User: How does this starting nanobody sit on guanylate kinase from Chlorobium luteolum?

Target: MAEEIERVGRLVVFSAPSGTGKSTIARRVLERFPSMRFSVSATTRPMREGEVDGVNYHFLSKEDFESEIRNGGFIEHEFFFGNHYGTLLQKTREAMAQGTDLLLDLDVKGAMNLKKLFPDSSLLVFLAPPSMDVLKERLQSRKSEDEESLKLRLERARLELGFADRFDTVIINDTLEDAVEAVILAISNFLSTKQTT

Nanobody: QVQLQESGGGLVQPGGSLRLSCAASGSISSIYLMGWYRQPPGKQREWVATIIGGEIIVYADSVKGRFAISRDNAKNTVYLQMNDLKPEDTAVYYCNAIYNGVRSWGQGTQVTVSS

Co-folded model of the target and the binder:
């Protein structure tokens, strides 16, 4: 009367240059895979009215956050406008142990770090524009930036695209529906693959 | 669906040059990303160079300044010009391409740098 070993949750990581439509694709993925959860980040910013600890963020004191940094407790972390943000390793392991699949939004270096930690349990998905010219047009159409800011965003995007070959898959967002279908297929194939022990 | 065929490997002395080619075939349009990996004897496959849309080119630090990647989009062919070859460049070189989210690999071509 041996019970089967419970399934370990898997990690799906998105990285994309700004302006590639990553949040829209992520929402569509979560609709298609209803048992998948978006990863909850940790932060030192104060909880706002209506927010719930463990739901919107894991709200930590600055002291606790810095202690986790020293103890290697983050997959990735950054400091932004006076507050720390990061992805907790322990919370990620807990979700996986419960059989929960996670969707994570990480920059390219965070994605590389996650792959080192979870080489067999992660799928790295790079969402790419069709070309740098198309990305430039999309960013310009927003009328939100002067020429210097646009140049910096395009330089960042070129650097990010330089990591694309090291992702498990690269999906081009030319049309939203085609990109969503390609991402869903890649995730379905990944989740259907038998895990190695 | 994308099939990749490498050629141009061989035996060369240190300091020599080789040019690798990889032709992609199948019912495909233009391929977004093409690149090269290599597997040295007894080691894991490692990244060498990538070309995206003919406009973004990146190299591993170990080959920067010695290797040049290029492509002919009309032929769906990627090239790797390898100059100033060293014994540590000895490996099986694999072409790869990403098309519609699917990575494809060639069968590899042997490069041996030996005196």

Advisor: Structures and outcomes here are model predictions, plausible but untested by experiment. Numbering is sequential along each chain, not an antibody scheme, and every residue mentioned above position 115 is the target's.

CDR1 lies against the strands bearing Ala128 and Val170, while CDR2 covers Met132 and the helix around Leu161. CDR3 reaches Thr169 and Asp165. Framework residues join in: Tyr37 hydrogen-bonds to the Asp165 backbone, and Trp47 rests on Arg166.

User: What does Y32M/R103H do?

Advisor: Tyr32 in CDR1 contacts Ala128, Pro130, Val170 and Ile172 and hydrogen-bonds to the Pro129 backbone. Arg103 in CDR3 forms a salt bridge with Asp165 and bonds to the backbones of Asp165 and Phe167. The variant is predicted to weaken binding sharply, and no reliable pose emerges. Histidine, shorter and mostly neutral, probably cannot maintain the salt bridge.

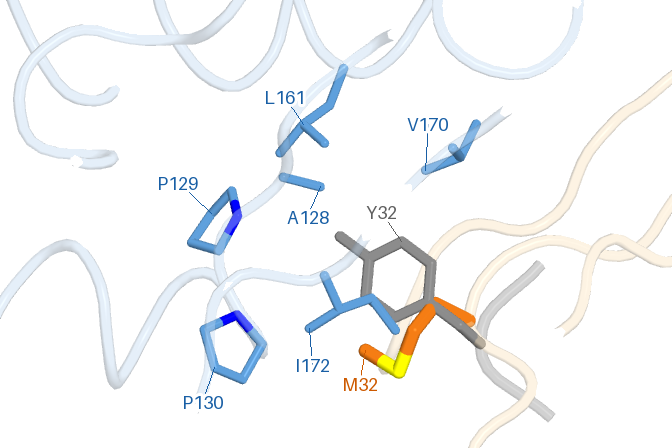
Y32M overlaid on the starting pose near Pro129, Val170 and Ile172, with the old side chain gray, the new orange and target residues blue. Here and below, any dashes link polar atoms that lie close in one sampled model; the discussion ignores those that don't recur across predictions.

User: And G35E/G101H?

Advisor: Gly35 in CDR1 grazes Asp165, and Gly101 in CDR3 makes a backbone hydrogen bond to Thr169. This pair underperforms badly in silico, with no dependable placement. Glutamate may bring unwelcome bulk and negative charge near Asp165.

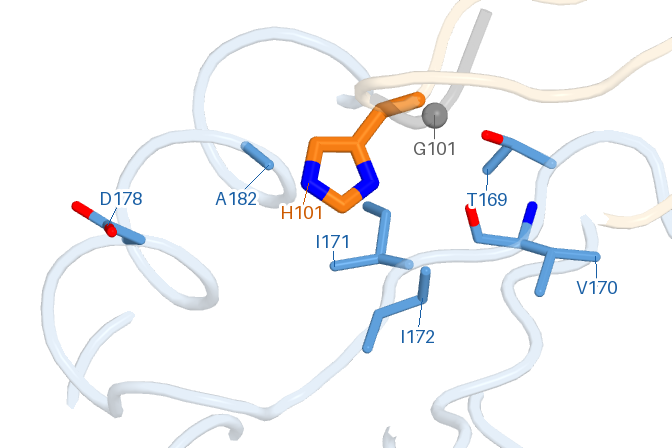
G101H overlaid on the starting pose near Thr169, Ile171 and Ala182.

User: What about Y32L/V58P?

Advisor: Besides replacing the Tyr32 ring, it changes Val58 in CDR2, which lies against Gly162. It is expected to hurt greatly, and the pose becomes uncertain. Proline lacks a backbone NH and could distort the strand leaving CDR2.

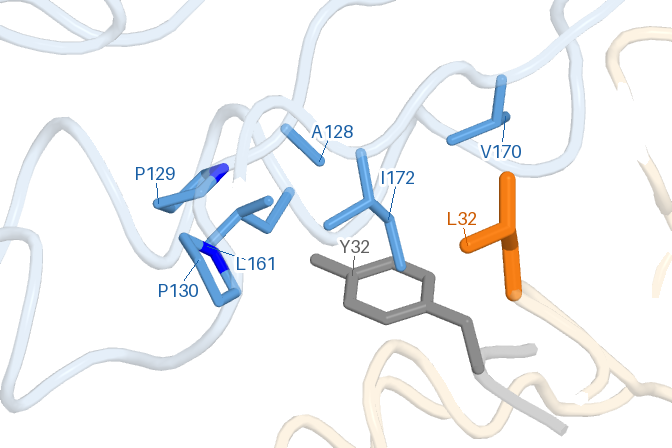
Y32L beside Ala128, Pro130 and Ile172.

User: How does Y32N/I56P fare?

Advisor: Tyr32 changes alongside Ile56, which sits against Met132, Arg158 and Leu161 from CDR2. Predicted binding is far weaker, without a trustworthy pose. Removing two large packing side chains may cost too much, though their shares cannot be separated.

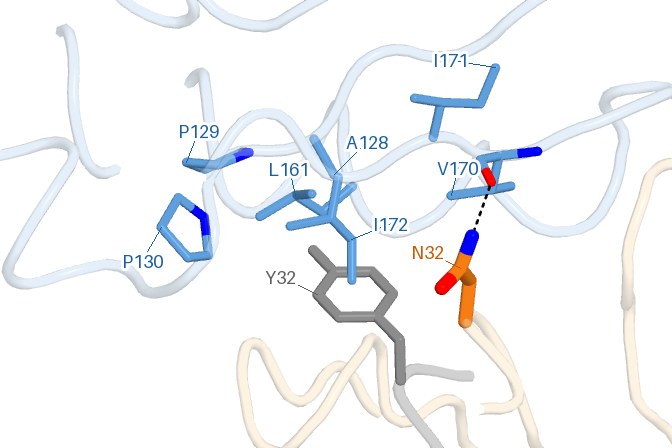
Y32N beside Pro129, Val170 and Ile172.

User: What happens with the aromatics of L33Y/I52F?

Advisor: Leu33 in CDR1 contacts Ala164 and Asp165, and Ile52 in CDR2 contacts Leu161. The variant underperforms heavily in silico and has no convincing pose. Two rings together may crowd this stretch of helix.

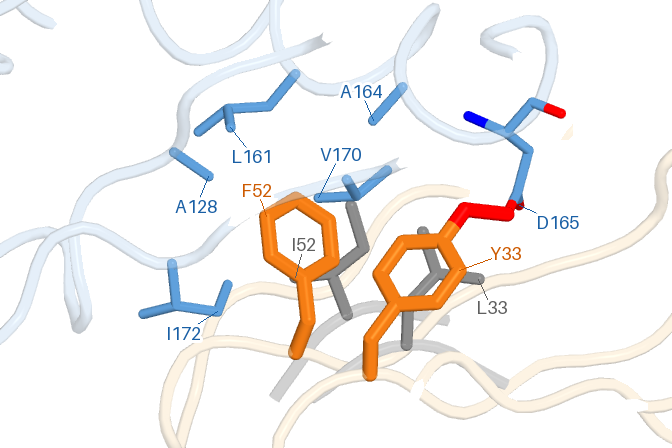
L33Y/I52F near Leu161, Ala164 and Asp165.

User: And L33S/V102L?

Advisor: This shrinks Leu33, over Ala164 and Asp165, and enlarges Val102, a CDR3 residue without lasting contact. A large loss of binding is predicted. The nanobody shifts, Ser33 only brushes Val170, and Tyr32 loses Ala128, Pro129 and Ile172. Leu102 reaches Leu185, apparently too little compensation for the loosened CDR1.

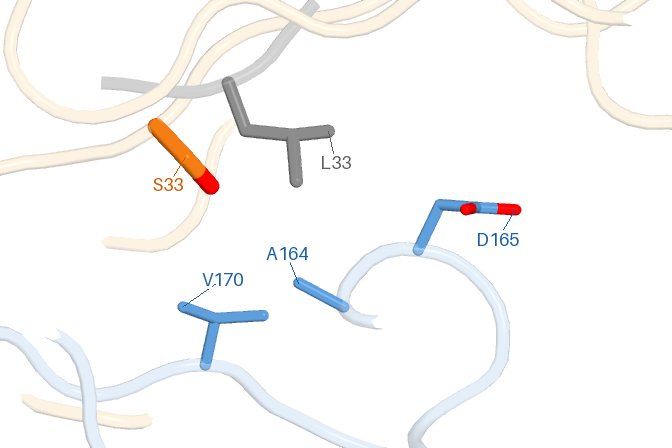
L33S near Ala164, Asp165 and Val170.

User: What does I56Y/R103K do?

Advisor: It replaces Ile56, against Met132, Arg158 and Leu161, and Arg103, the partner of Asp165. It is expected to hurt severely, and no pose is credible. Lysine keeps the charge but lacks arginine's spread of hydrogen-bond donors; tyrosine may also fit poorly.

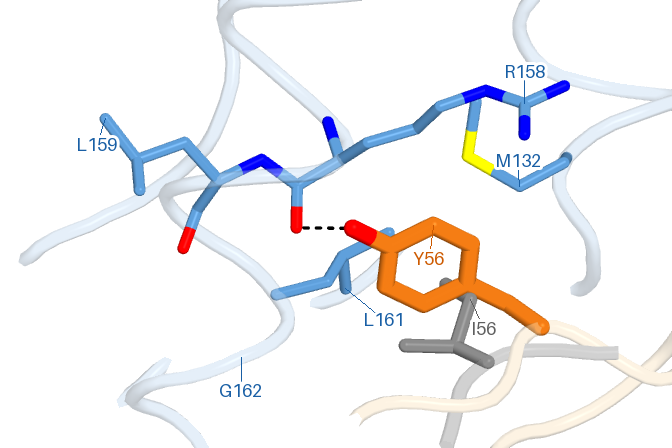
I56Y near Met132, Arg158 and Leu161.

User: What about I56T/G101P?

Advisor: Ile56 packs around Leu161, and Gly101 bonds to Thr169. In silico, the variant falls far short of the start. Pro101 keeps that bond and adds Ile171 and Ala182, while Asn100 bonds to the Ile172 backbone and Tyr37 packs against Asp165. However, Thr56 merely skims Arg158, and Glu55 stops packing against Met132. The lost CDR2 packing seems to outweigh the gains.

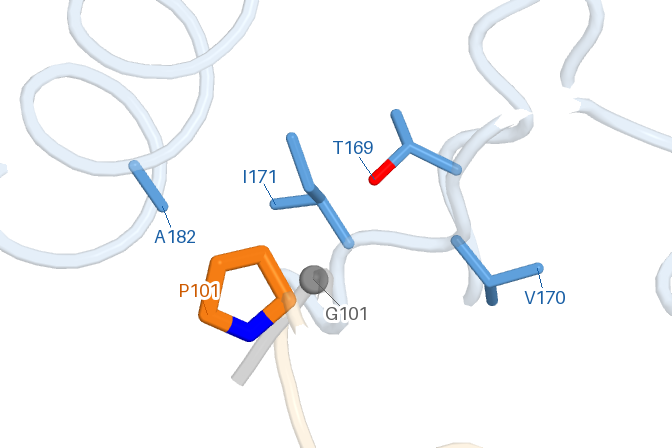
G101P near Thr169, Ile171 and Ala182.

User: And E55I/I56Y?

Advisor: Glu55 in CDR2 lies against Met132, bonds to its backbone and uses its own backbone to bond to Arg158. Ile56 packs alongside. Binding is predicted to weaken drastically, with no settled pose. Isoleucine cannot make side-chain hydrogen bonds, and a second failure with Tyr56 casts suspicion on that ring.

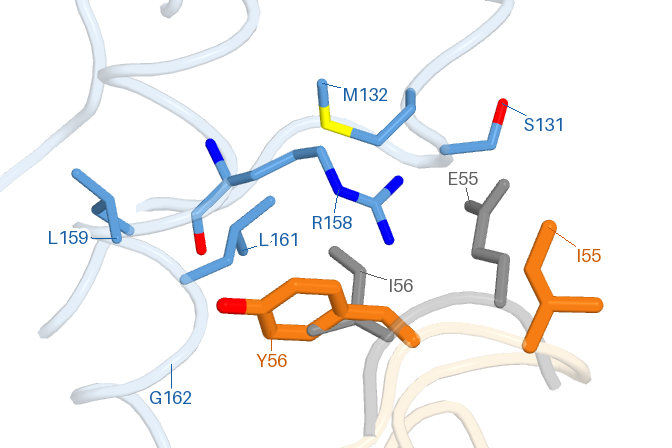
E55I/I56Y overlaid on the starting pose near Met132, Arg158 and Leu161.

User: How does S30G/G101S fare?

Advisor: Ser30 in CDR1 has no lasting contact, while Gly101 bonds to Thr169. This variant outperforms the start in silico and becomes the template, the design that further replacements build on.

Gly30 makes no steady contact either, and Ser101 trades the bond for light touches on Leu123, Asp168 and Thr169. The pose shifts: Leu33 gains Val170, Tyr37 hydrogen-bonds to Asp165 itself, and Tyr32 leaves Ala128 and Pro129 while gaining Ile171. The benefit plausibly comes from this reseating, though neither replacement can be credited alone.

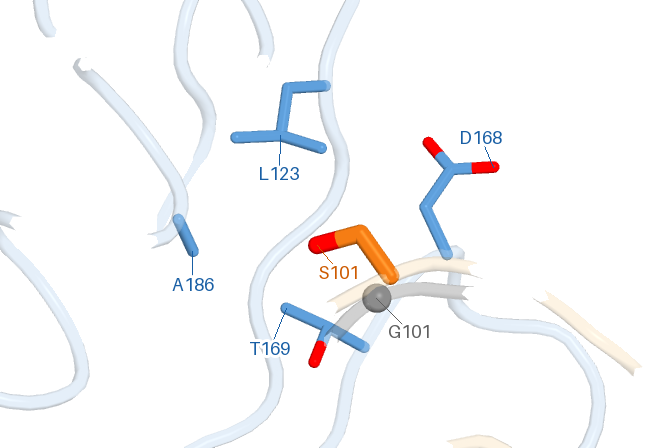
G101S near Leu123, Asp168 and Thr169, with the old binder overlaid on the new pose.

User: What does N100S/R103Q do to that template?

Advisor: Asn100 in CDR3 now hydrogen-bonds to Asn189, and Arg103 still pairs with Asp165. The replacements are expected to hurt substantially, leaving no reliable pose. Neutral glutamine cannot form the salt bridge, and serine may be too short to reach Asn189.

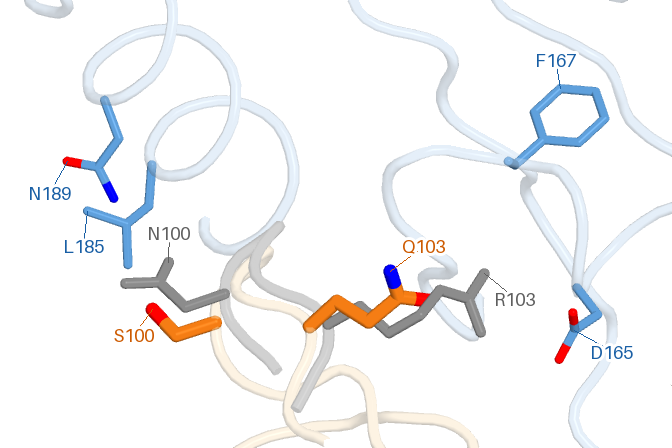
N100S/R103Q overlaid on the template's pose near Asp165 and Asn189.

User: And Y32L/I52F?

Advisor: Tyr32 now lies along Val170, Ile171 and Ile172, and Ile52 touches Ile172. Predicted binding is essentially unchanged, so the template stays. In a shifted pose, Leu32 keeps only Ile172, while Phe52 covers Ala128, Leu161 and Ala164. Trp47 regains Arg166, but Leu33 loses Val170. Gains and losses seem to cancel, and a ring at 52 can evidently fit.

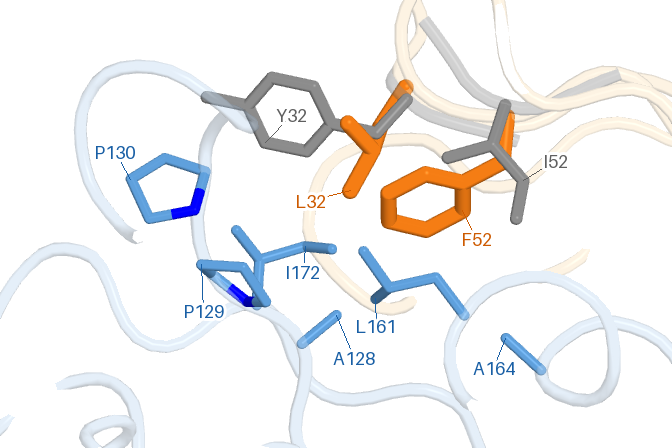
Y32L/I52F near Ala128, Leu161 and Ile172, with the old binder overlaid on the new pose.

User: What about L33P/I52F?

Advisor: Leu33 spans Ala164, Asp165 and Val170, and Ile52 meets Ile172. The variant underperforms by a wide margin in silico, with its placement unresolved. Since Phe52 is tolerated alongside Leu32, proline is the likelier cause, removing leucine's reach and constraining the backbone.

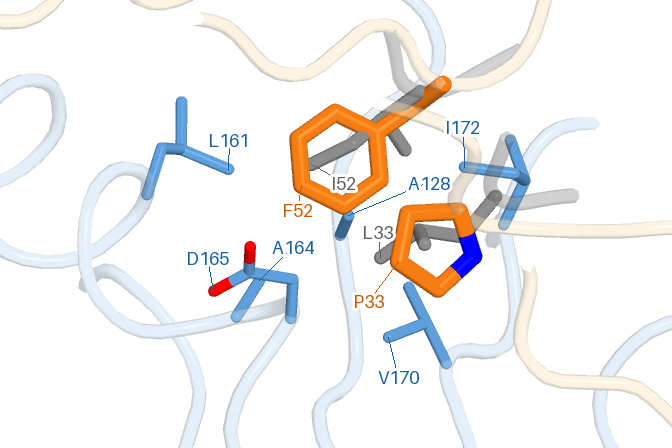
L33P/I52F near Ala164, Asp165 and Val170.

User: How does Y32L/N100I fare?

Advisor: It replaces Tyr32, along Val170 to Ile172, and Asn100, bonded to Asn189. Weaker binding is predicted. Leu32 only grazes that strand, and Ile100 makes a backbone bond to Thr169 instead of holding Asn189. The nanobody's Asn96 gains a bond to Asp165, but losing the polar contact at 100 may matter more.

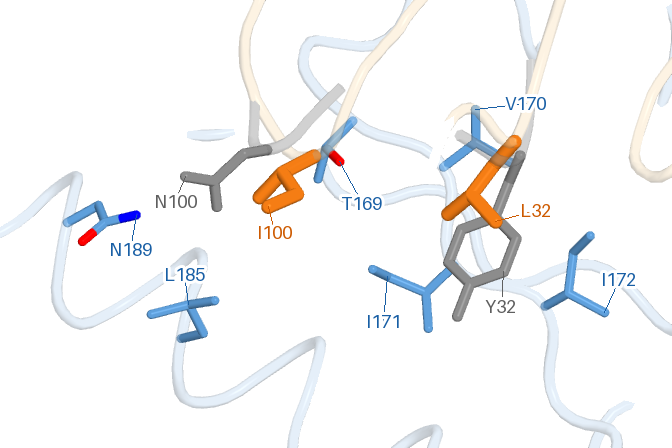
Y32L/N100I near Val170, Ile172 and Asn189.

User: And Y32E/L33V?

Advisor: These neighbors together cover Ala164, Asp165 and Val170 through Ile172. Replacing them is expected to hurt. Glu32 retains only Ile172 and Val33 only Val170, and Asn100 loses Asn189, although Arg103 regains the Phe167 backbone. Valine is probably too short to span helix and strand, and glutamate is a poor match for a hydrophobic surface.

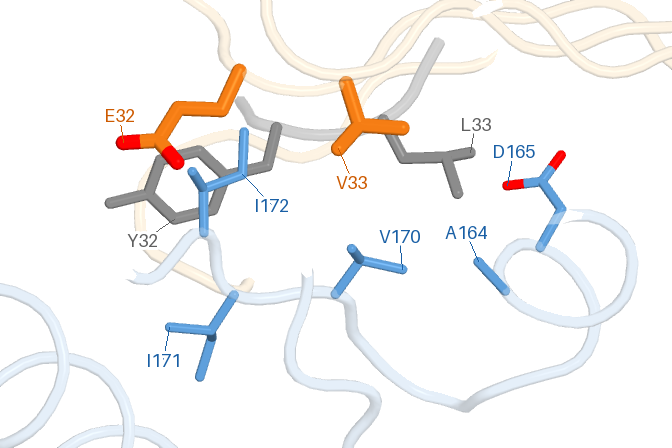
Y32E/L33V near Ala164, Val170 and Ile172.

User: What does T50P/I56Q do?

Advisor: Thr50 in CDR2 now just brushes Asp165, while Ile56 nestles against Pro129, Ser131 and Leu161. The model predicts much weaker binding and finds no dependable pose. Proline could disrupt the nanobody's strand, and glutamine puts a polar group on a largely nonpolar patch.

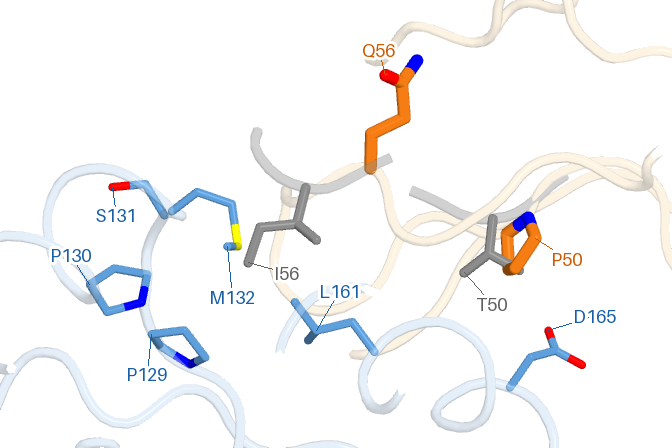
T50P/I56Q overlaid on the template's pose near Pro129, Leu161 and Asp165.

User: What about Y32G/I57E?

Advisor: Tyr32 lies along Val170 to Ile172, and Ile57 in CDR2 has no steady contact. The variant is predicted to strengthen binding and becomes the template. Gly32 only skims Val170 and Ile172, while Glu57 makes a backbone hydrogen bond to Arg158. Ile52 trades Ile172 for Ala164, and Val58 loses Leu161. Removing the ring may let CDR2 settle against the helix, and glutamate may suit the nearby positive charge, but neither effect is isolated.

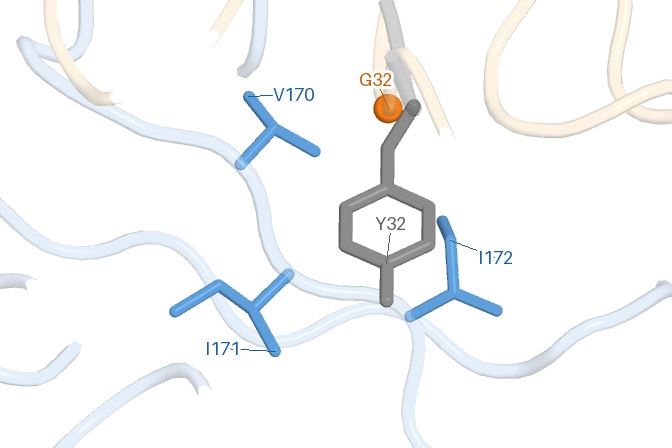
Y32G beside Val170, Ile171 and Ile172.

User: Which design comes out best overall?

Advisor: The one carrying S30G/Y32G/I57E/G101S, which far outperforms the start in silico and has a confidently predicted interface.

Final sequence: QVQLQESGGGLVQPGGSLRLSCAASGSISGIGLMGWYRQPPGKQREWVATIIGGEIEVYADSVKGRFAISRDNAKNTVYLQMNDLKPEDTAVYYCNAIYNSVRSWGQGTQVTVSS

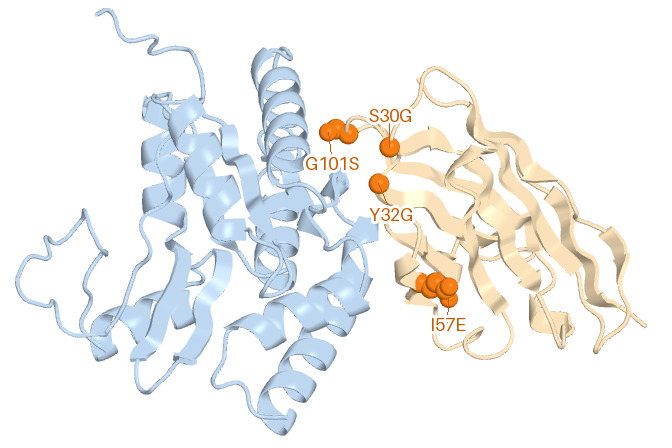
The final complex, with the target pale blue, the nanobody pale orange and side chains that differ from the start as orange spheres.

User: What does this target want from a binder?

Advisor: The predictions favor polar partners for Asp165, namely Arg103 with its salt bridge and Tyr37 with its hydrogen bond. Next to them, they favor hydrophobic packing: Leu33 across Ala164, Asp165 and Val170, Ile52 on Leu161 and Ala164, Ile56 on Pro129, Ser131 and Leu161, and Val58 on Gly162. At the edge, Glu55 rests on Ser131 and the Glu57 backbone holds Arg158.

Position 32 needs no ring in the final pose, small residues suit 30 and 101, and 52 can accept phenylalanine. The predictions disfavor replacing Leu33, Ile56 or Arg103, losing Asn100, adding an acid at 35, or putting proline into these loops. Because every variant changes two positions, each preference remains an inference.